# A minibinder against a CheW-like domain

The binder covers a surface of strands and loops on a CheW-like domain-containing protein from Lentisphaerota. This surface mixes hydrophobic patches with charged side chains and exposed backbone. The binder, a 75-residue miniprotein, meets it mainly with one helix, helped by its fourth strand and the following loop.

Target sequence: MLLLTFRAGSQDYAINTRNVLEVIPIVEVRKLPGTPDYVRGVLNYRGRLVPVVDITWMIAGRASMEHLSSRIILVRYPEKDDSGNVLGLLVEHATSTVDRKTETFAASGVDTPGMPWMGKISVDGESSIQIVKIEDLLADELKTLLFAAPAGKSL

Starting binder sequence: NNVAEVEDDDYFITVFLEKDKNGNWVLRIVERDKKTGEVWEYIDPLLKATPEDAKEQLKRKKEDMKMMLRIRKNQ

Co-folded model of the target and the binder:
Amino acid sequence: MLLLTFRAGSQDYAINTRNVLEVIPIVEVRKLPGTPDYVRGVLNYRGRLVPVVDITWMIAGRASMEHLSSRIILVRYPEKDDSGNVLGLLVEHATSTVDRKTETFAASGVDTPGMPWMGKISVDGESSIQIVKIEDLLADELKTLLFAAPAGKSL
Amino acid sequence: NNVAEVEDDDYFITVFLEKDKNGNWVLRIVERDKKTGEVWEYIDPLLKATPEDAKEQLKRKKEDMKMMLRIRKNQ
């Protein structure tokens, strides 16, 4: 399984690369009124409005720093209807890809209440990486708000 | 140098570090599909940066494009 690794707080995390479209430098985004604090805003990506969520906020309760190492990972949001919605994931240190075999994955052994996006842990020697499940990042009402039909909405 | 190149069997990618008309640093990315000959390009704006920061962003974008080529091949 090919993973894209990043840091949040003091720990290493990763996402599955299946739905990764692009990795871009951090840029200014336009704030969206009425969204949770971890919704950083929207950006214009090749003529499309793309909502951006701050993964550091979601995991560690603080805003991502505007570092040169910070990245926005653009992903096709996995939906049952394959709607083609794109989400930006703001991370502080998106640094590499790593291939991890399925047998290295285990349940964390600890529930993470309020963080349904926390997945399995991959262990390779002293290295451990916790998987973030992209499909579980957004509650249904937030998906409706962020992915509202472009024809009738200007954000 | 203000250019970086990344290549695999399917794509040739060139990244240019340039100033736009307003004097702001940007990255211009040119990708060529080796099989079809199709070329496309796009601009990544950079947050306000010193020349040193802009050169670091070029190095990081080179690594980002290496990652993207590996990701595309695995998809």

All structures and binding outcomes here are computed, and none is measured. Each round mutates the working design, the best one so far, and is compared with it.

## 1. Asp64→Lys

The prediction is that Asp64→Lys greatly weakens binding. Asp64, on the binder's helix, rests against target Val23 and forms a salt bridge with target Arg71. With lysine there, no reliable bound arrangement emerges. The reversal probably turns an attraction to the arginine into a repulsion. The starting sequence remains the working design.

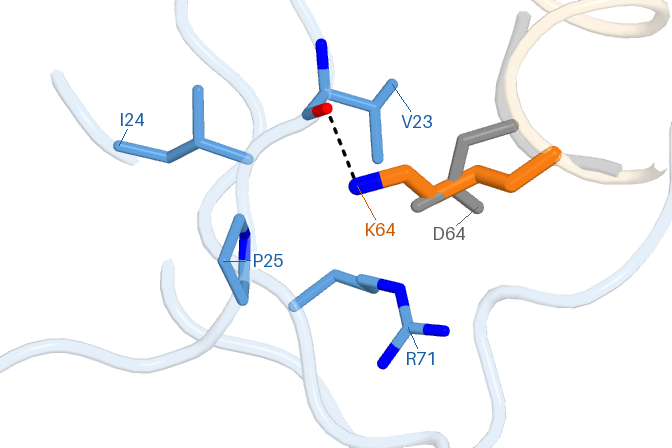
Asp64→Lys near target Val23, Ile24, Pro25 and Arg71, with the old side chain gray, the new one orange and target residues blue. These views use one predicted model apiece and draw its polar contacts as dashes; the text follows the consensus of the predictions, so the two can differ.

## 2. Ile71→Arg/Gln75→Asn

The expected effect of Ile71→Arg/Gln75→Asn is much weaker binding. Ile71, late in the helix, lies against target Thr17, Val20 and Thr97, while the terminal Gln75 hydrogen-bonds to the backbone of target Thr17, Arg18 and Val20.

The mutant docks differently: its Arg71 finds no lasting partner, and Asn75 bonds to target Glu28 instead. A charge in a hydrophobic contact or a shorter reach to the backbone could each loosen this end of the helix. Both mutations are dropped.

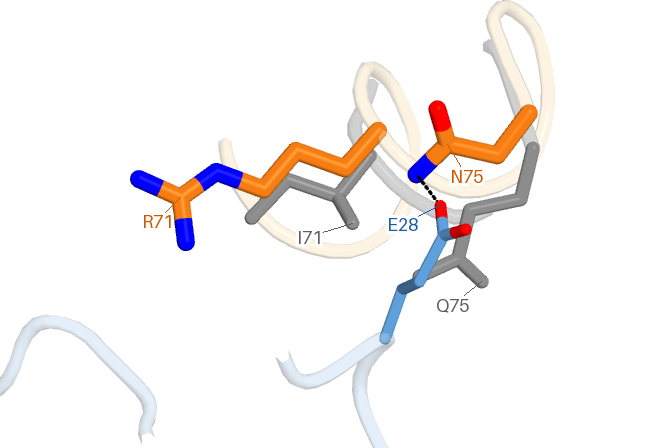
Gln75→Asn and Ile71→Arg with target Glu28, the old binder overlaid on the new pose.

## 3. Asp44→Glu/Ile71→Val

With Asp44→Glu/Ile71→Val, the interface is predicted to be about as good as the working design's. On the fourth strand, the longer Glu44 trades contact with target Pro25 for Ile24 and approaches the like charge of target Glu22. Val71 keeps target Thr17 but no longer reaches Val20 or Thr97. Binder Tyr42 also loses its hydrogen bond to target Glu22. The mutations may be individually harmless or may offset each other, and neither is kept.

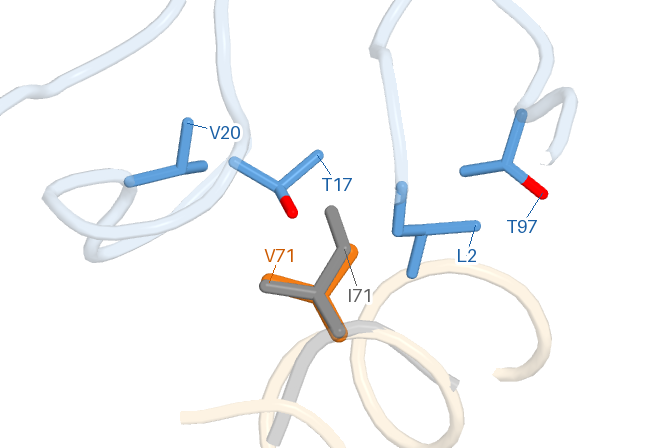
Ile71→Val beside target Leu2, Thr17, Val20 and Thr97.

## 4. Asp44→Glu/Asp53→Glu

Asp44→Glu/Asp53→Glu is predicted to strengthen binding. Glu44 again moves from target Pro25 to Ile24, close to Glu22. Early in the helix, Glu53 leans on target Leu68 as the aspartate did. Binder Tyr42 switches its hydrogen bond from target Glu22 to Arg46.

The extra methylene groups may improve packing without changing the binder's charge, but neither mutation is tested alone, so the gain belongs to the pair. Both enter the working design.

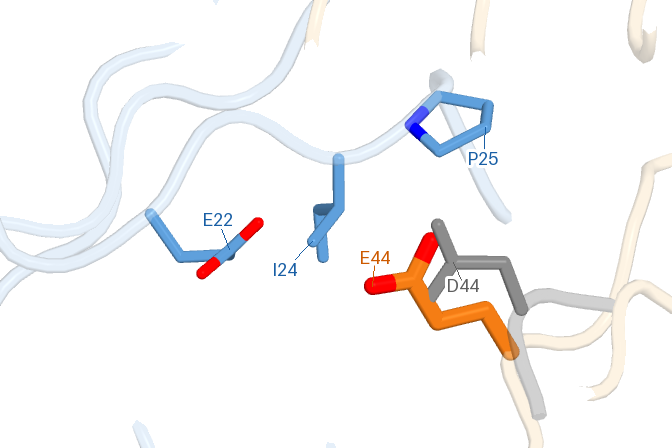
Asp44→Glu beside target Glu22, Ile24 and Pro25.

## 5. Arg60→Ile

The modelled effect of Arg60→Ile is that binding gets stronger. Arg60, in the middle of the helix, touches target Leu68, Ser69 and Arg71, bringing two positive charges together. Isoleucine keeps the contacts with Leu68 and Arg71, and binder Gln57 picks up a hydrogen bond to the backbone of target Leu68.

The likely explanation is that isoleucine removes the repulsion while offering a nonpolar surface suited to the leucine. Ile60 is carried forward.

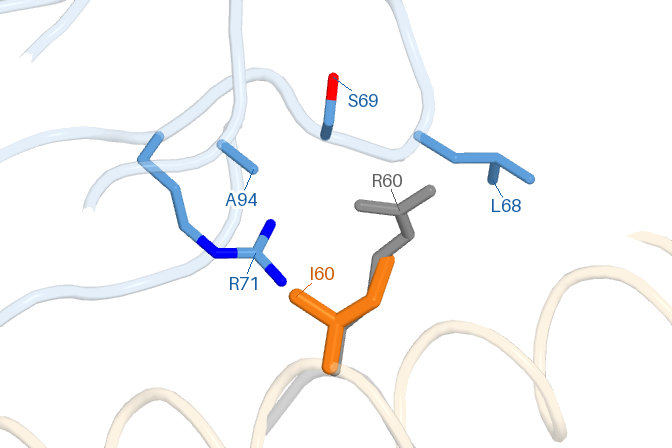
Arg60→Ile among target Leu68, Ser69, Arg71 and Ala94.

## 6. Met68→Val

Met68→Val gives a computed interface roughly level with that of the working design. The helix's Met68 lies on target Val20 and Glu22, whereas the shorter valine touches Glu22 and Val23. Binder Glu31 gains a salt bridge to target Arg46 and binder Asp64 gains contact with target Val23, but Tyr42 loses its hydrogen bond to that arginine. The site seems to accept either hydrophobic side chain, and methionine stays.

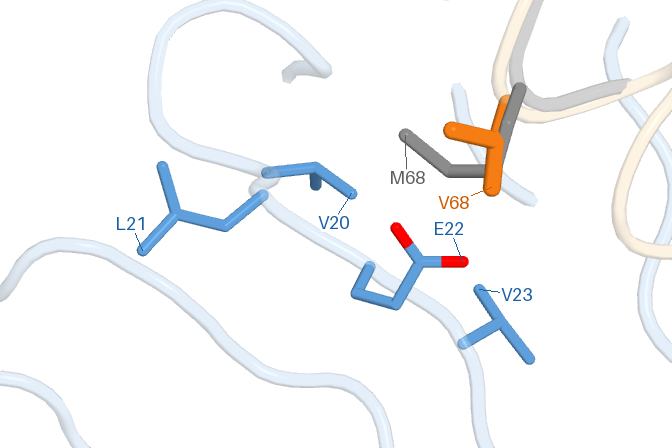
Met68→Val against target Val20, Leu21, Glu22 and Val23.

## 7. Met65→Gln

The prediction is that Met65→Gln leaves binding essentially unchanged. Both side chains only graze target Glu22 from the helix, so this position probably contributes little. Binder Glu31 no longer sits near that same glutamate, with no evident benefit. The mutation is not adopted.

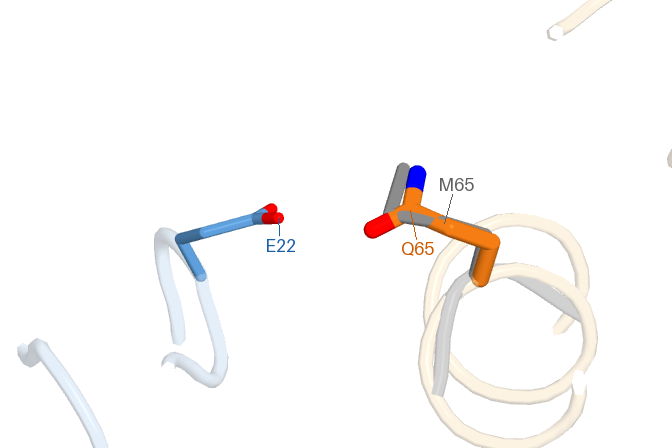
Met65→Gln near target Glu22.

## 8. Gln57→Tyr/Arg70→Trp

The expected effect of Gln57→Tyr/Arg70→Trp is weaker binding. Both mutations replace hydrogen-bonding helix residues with aromatics. Gln57 bonds to target Arg71 and the backbone of target Leu68, while tyrosine only rests on Pro25 and Leu68. Arg70 covers target Leu2 and bonds to Thr97, and tryptophan scarcely reaches either.

Binder Ile71 and Gln75 also lose some packing. New contacts, including a salt bridge from binder Glu31 to target Arg46, apparently fail to compensate. The pair is discarded.

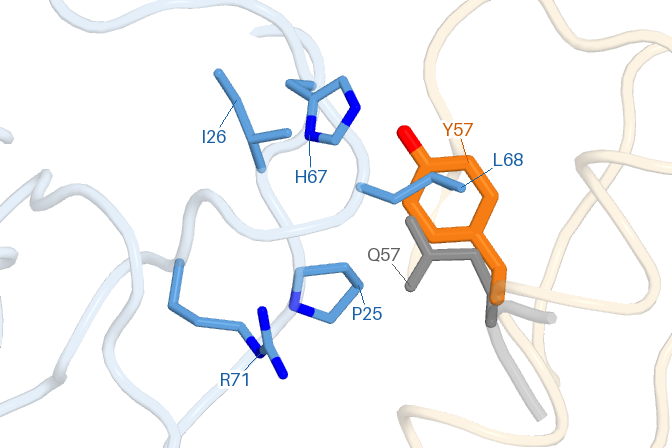
Gln57→Tyr with target Pro25, Ile26, His67, Leu68 and Arg71.

## 9. Leu47→Arg/Asp64→Phe

With Leu47→Arg/Asp64→Phe, the predicted interface is far poorer than the working design's. The loop residue Leu47 nestles against target Ile26, Val27, Glu28 and Glu66, whereas arginine makes only glancing contacts. Phe64 spreads over target Leu4, Val23, Arg71, Ala94 and Thr95 but cannot form the aspartate's salt bridge.

The binder shifts, and its Tyr42 leaves target Arg46. The result fits a need for an acid at position 64, as in round 1, though losing Leu47 may also matter. Neither mutation is kept.

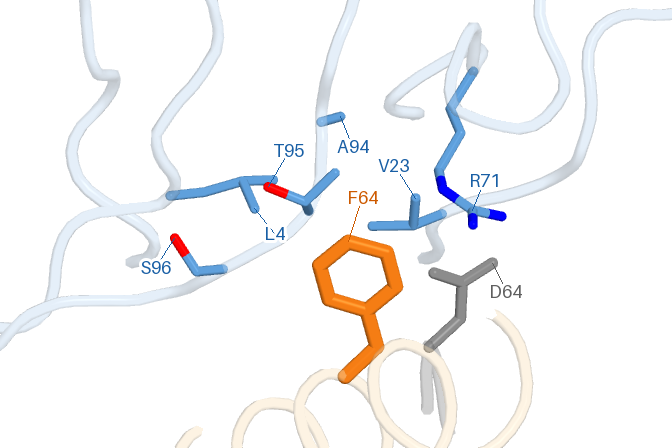
Asp64→Phe among target Leu4, Val23, Arg71, Ala94, Thr95 and Ser96.

## 10. Leu27→Glu/Glu44→Ile

Leu27→Glu/Glu44→Ile is predicted to leave binding about the same. Position 27, on the binder's third strand, only brushes target Pro25 in either form. Ile44 contacts target Ile24 and Pro25 and removes the like-charge pairing with Glu22.

Binder Tyr42 moves its hydrogen bond from target Arg46 back to Glu22, while binder Lys61 loses its bond to the backbone of target Val23. Gains and losses may cancel, and the working design stands.

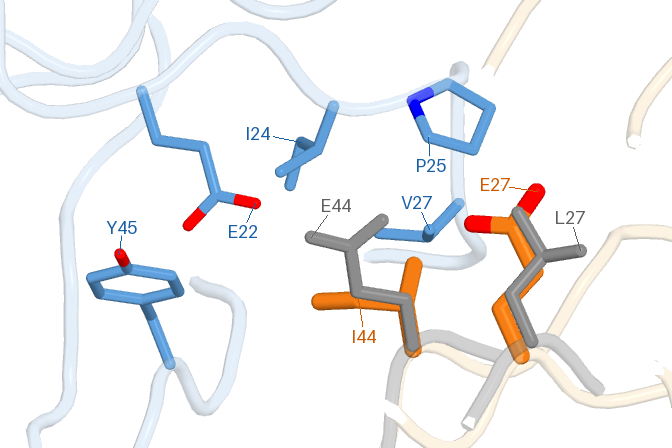
Glu44→Ile and Leu27→Glu with target Glu22, Ile24, Pro25, Val27 and Tyr45.

## 11. Trp40→Asp/Met68→Val

The modelled effect of Trp40→Asp/Met68→Val is stronger binding. Trp40, on the fourth strand, has no consistent target contact, but aspartate forms a salt bridge with target Arg46. Val68 again exchanges target Val20 for Val23. Binder Glu44 now touches and hydrogen-bonds to target Tyr45, and binder Pro45 meets target Val27, although Tyr42 gives up its bond to the arginine.

Met68→Val alone is neutral on this same background in round 6, which points to Asp40 as the source of the gain, possibly in cooperation with the valine. Both are carried forward.

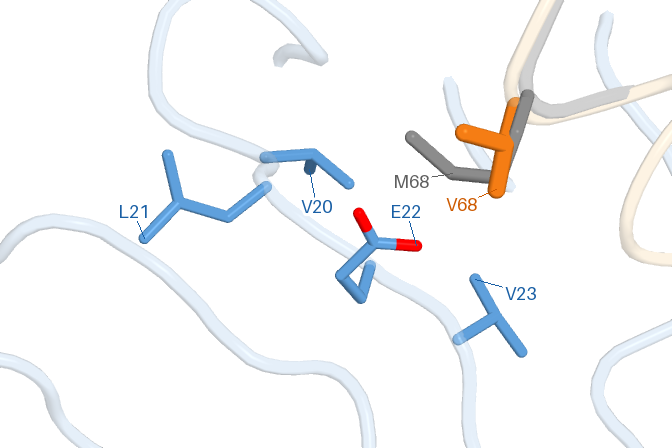
Met68→Val beside target Val20, Leu21, Glu22 and Val23.

## 12. Lys61→Tyr

Lys61→Tyr yields a computed interface much worse than the working design's. Lys61 reaches from the helix to hydrogen-bond with the backbone of target Val23. Tyrosine lies on target Pro25 instead, and the binder's strand also loses the Asp40 salt bridge and the contact between Glu44 and target Ile24.

A slender side chain ending in an amine suits exposed backbone, and the ring probably both forfeits that bond and disturbs nearby contacts. Lysine stays.

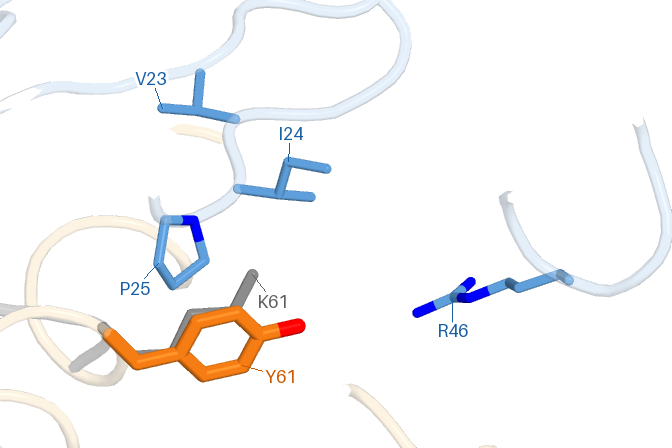
Lys61→Tyr near target Val23, Ile24, Pro25 and Arg46.

## 13. Lys61→Thr/Arg70→Lys

The prediction is that Lys61→Thr/Arg70→Lys sharply weakens binding. Threonine loses the bond to the backbone of target Val23 and only skims Pro25. Lys70 preserves the hydrogen bond to target Thr97 but not the packing on Leu2, and binder Glu44 parts from target Tyr45.

Threonine is plausibly too short to do the job of Lys61, though the two mutations are not separated. Both are dropped.

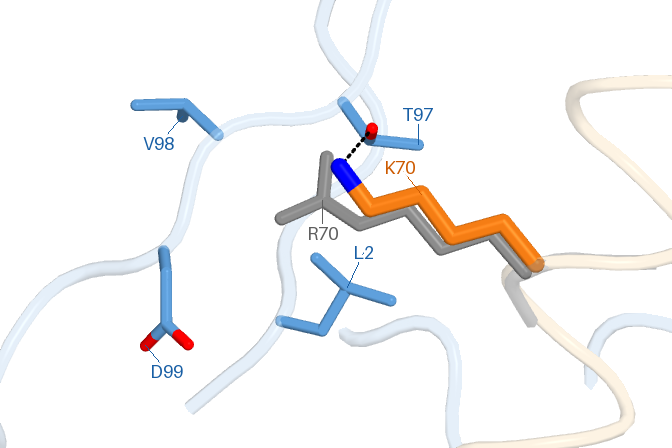
Arg70→Lys with target Leu2, Thr97, Val98 and Asp99.

## 14. Glu44→Asp/Lys61→Glu

The expected effect of Glu44→Asp/Lys61→Glu is a large loss of binding. The shorter Asp44 loses target Tyr45 and makes only faint contact with Ile24 and Pro25. Glu61, whose carboxylate cannot donate a hydrogen bond, leaves the backbone of target Val23 and hardly meets Pro25 or Arg71.

The salt bridge from binder Asp40 disappears too. Either mutation could contribute, and neither is retained.

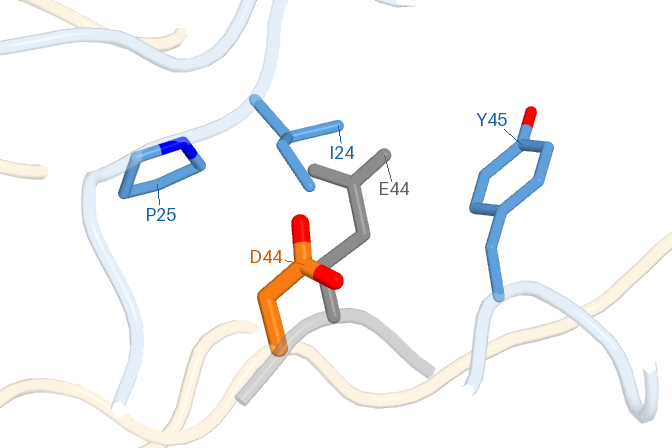
Glu44→Asp near target Ile24, Pro25 and Tyr45.

## 15. Asp40→Glu/Arg72→Ile

With Asp40→Glu/Arg72→Ile, the predicted interface falls far below that of the working design. Two salt bridges go together: binder Asp40 to target Arg46, and the helix's Arg72 to target Glu22. Neither replacement holds a stable contact, and binder Glu44 and Pro45 lose target Tyr45 and Val27, respectively.

Glu40 keeps the negative charge, which suggests that geometry matters as well, but its effect cannot be told apart from that of Ile72. The pair is discarded.

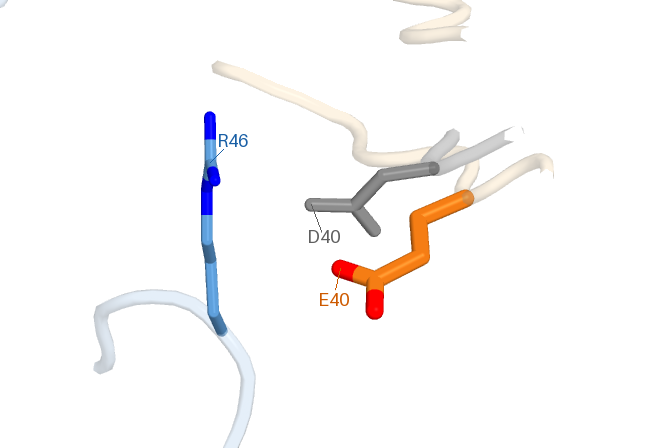
Asp40→Glu with target Arg46.

## 16. Glu31→Gln/Lys61→Arg

Glu31→Gln/Lys61→Arg is predicted to weaken binding. On the third strand, Gln31 removes a negative charge near target Glu22 and makes no persistent contact. Arg61 retains the bond to the backbone of target Val23 and adds contact with Pro25, but brings its charge close to target Arg71. Binder Glu44 loses its contact with target Ile24 and its bond to Tyr45.

The retained backbone bond may explain why the drop is milder than with other replacements of Lys61, although Gln31 complicates the comparison. Neither mutation is kept.

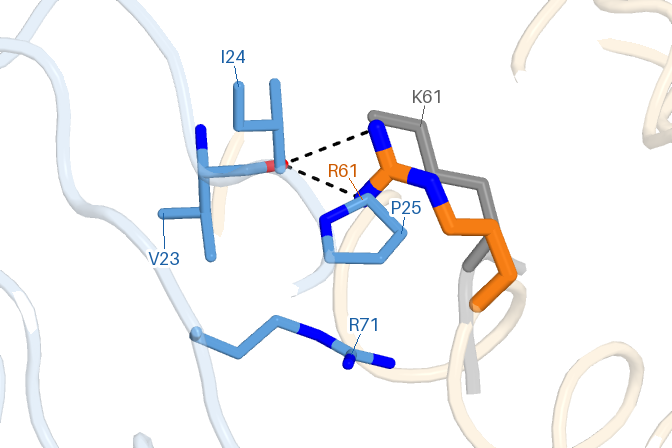
Lys61→Arg among target Val23, Ile24, Pro25 and Arg71.

## The final design

The best design is the one from round 11, carrying Trp40→Asp/Asp44→Glu/Asp53→Glu/Arg60→Ile/Met68→Val. It is predicted to bind much more strongly than the starting sequence, and its interface is modelled with confidence.

Final binder sequence: NNVAEVEDDDYFITVFLEKDKNGNWVLRIVERDKKTGEVDEYIEPLLKATPEEAKEQLKIKKEDMKMVLRIRKNQ

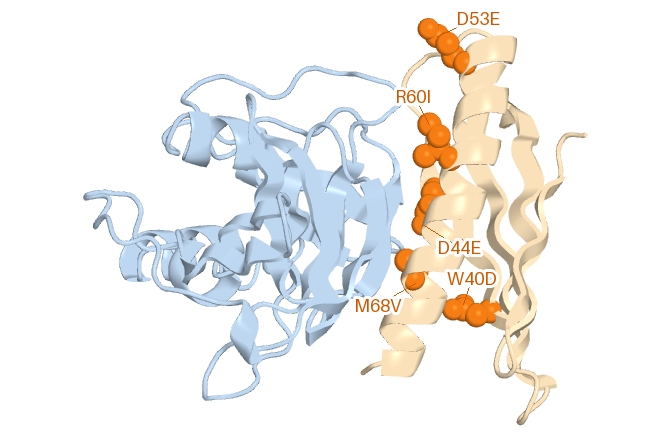
The final complex, with the target pale blue, the binder pale orange and side chains that differ from the start as orange spheres.

## What the target wants from a binder

Around target Arg71, the predictions favor an acid at binder position 64 and a hydrophobic residue such as isoleucine at 60. They disfavor positive charge at either position. At binder position 61 they favor lysine, directed at the backbone of target Val23. Every design that replaces it fares worse, though only tyrosine is tested alone.

On the binder's strand, the predictions favor aspartate at 40, facing target Arg46. Glutamate at 44 and 53 helps as a pair, though position 44 also appears to tolerate isoleucine. Binder position 68 accepts methionine or valine, and 27 and 65 seem peripheral.

With evidence only from paired mutations, the predictions also favor keeping binder Leu47 and Ile71 for hydrophobic packing, Gln57, Arg70 and Gln75 for hydrogen bonds, and Arg72 opposite target Glu22. The recurring change to avoid is an aromatic ring in place of a hydrogen bond or salt bridge along the helix, even where the ring touches more of the target.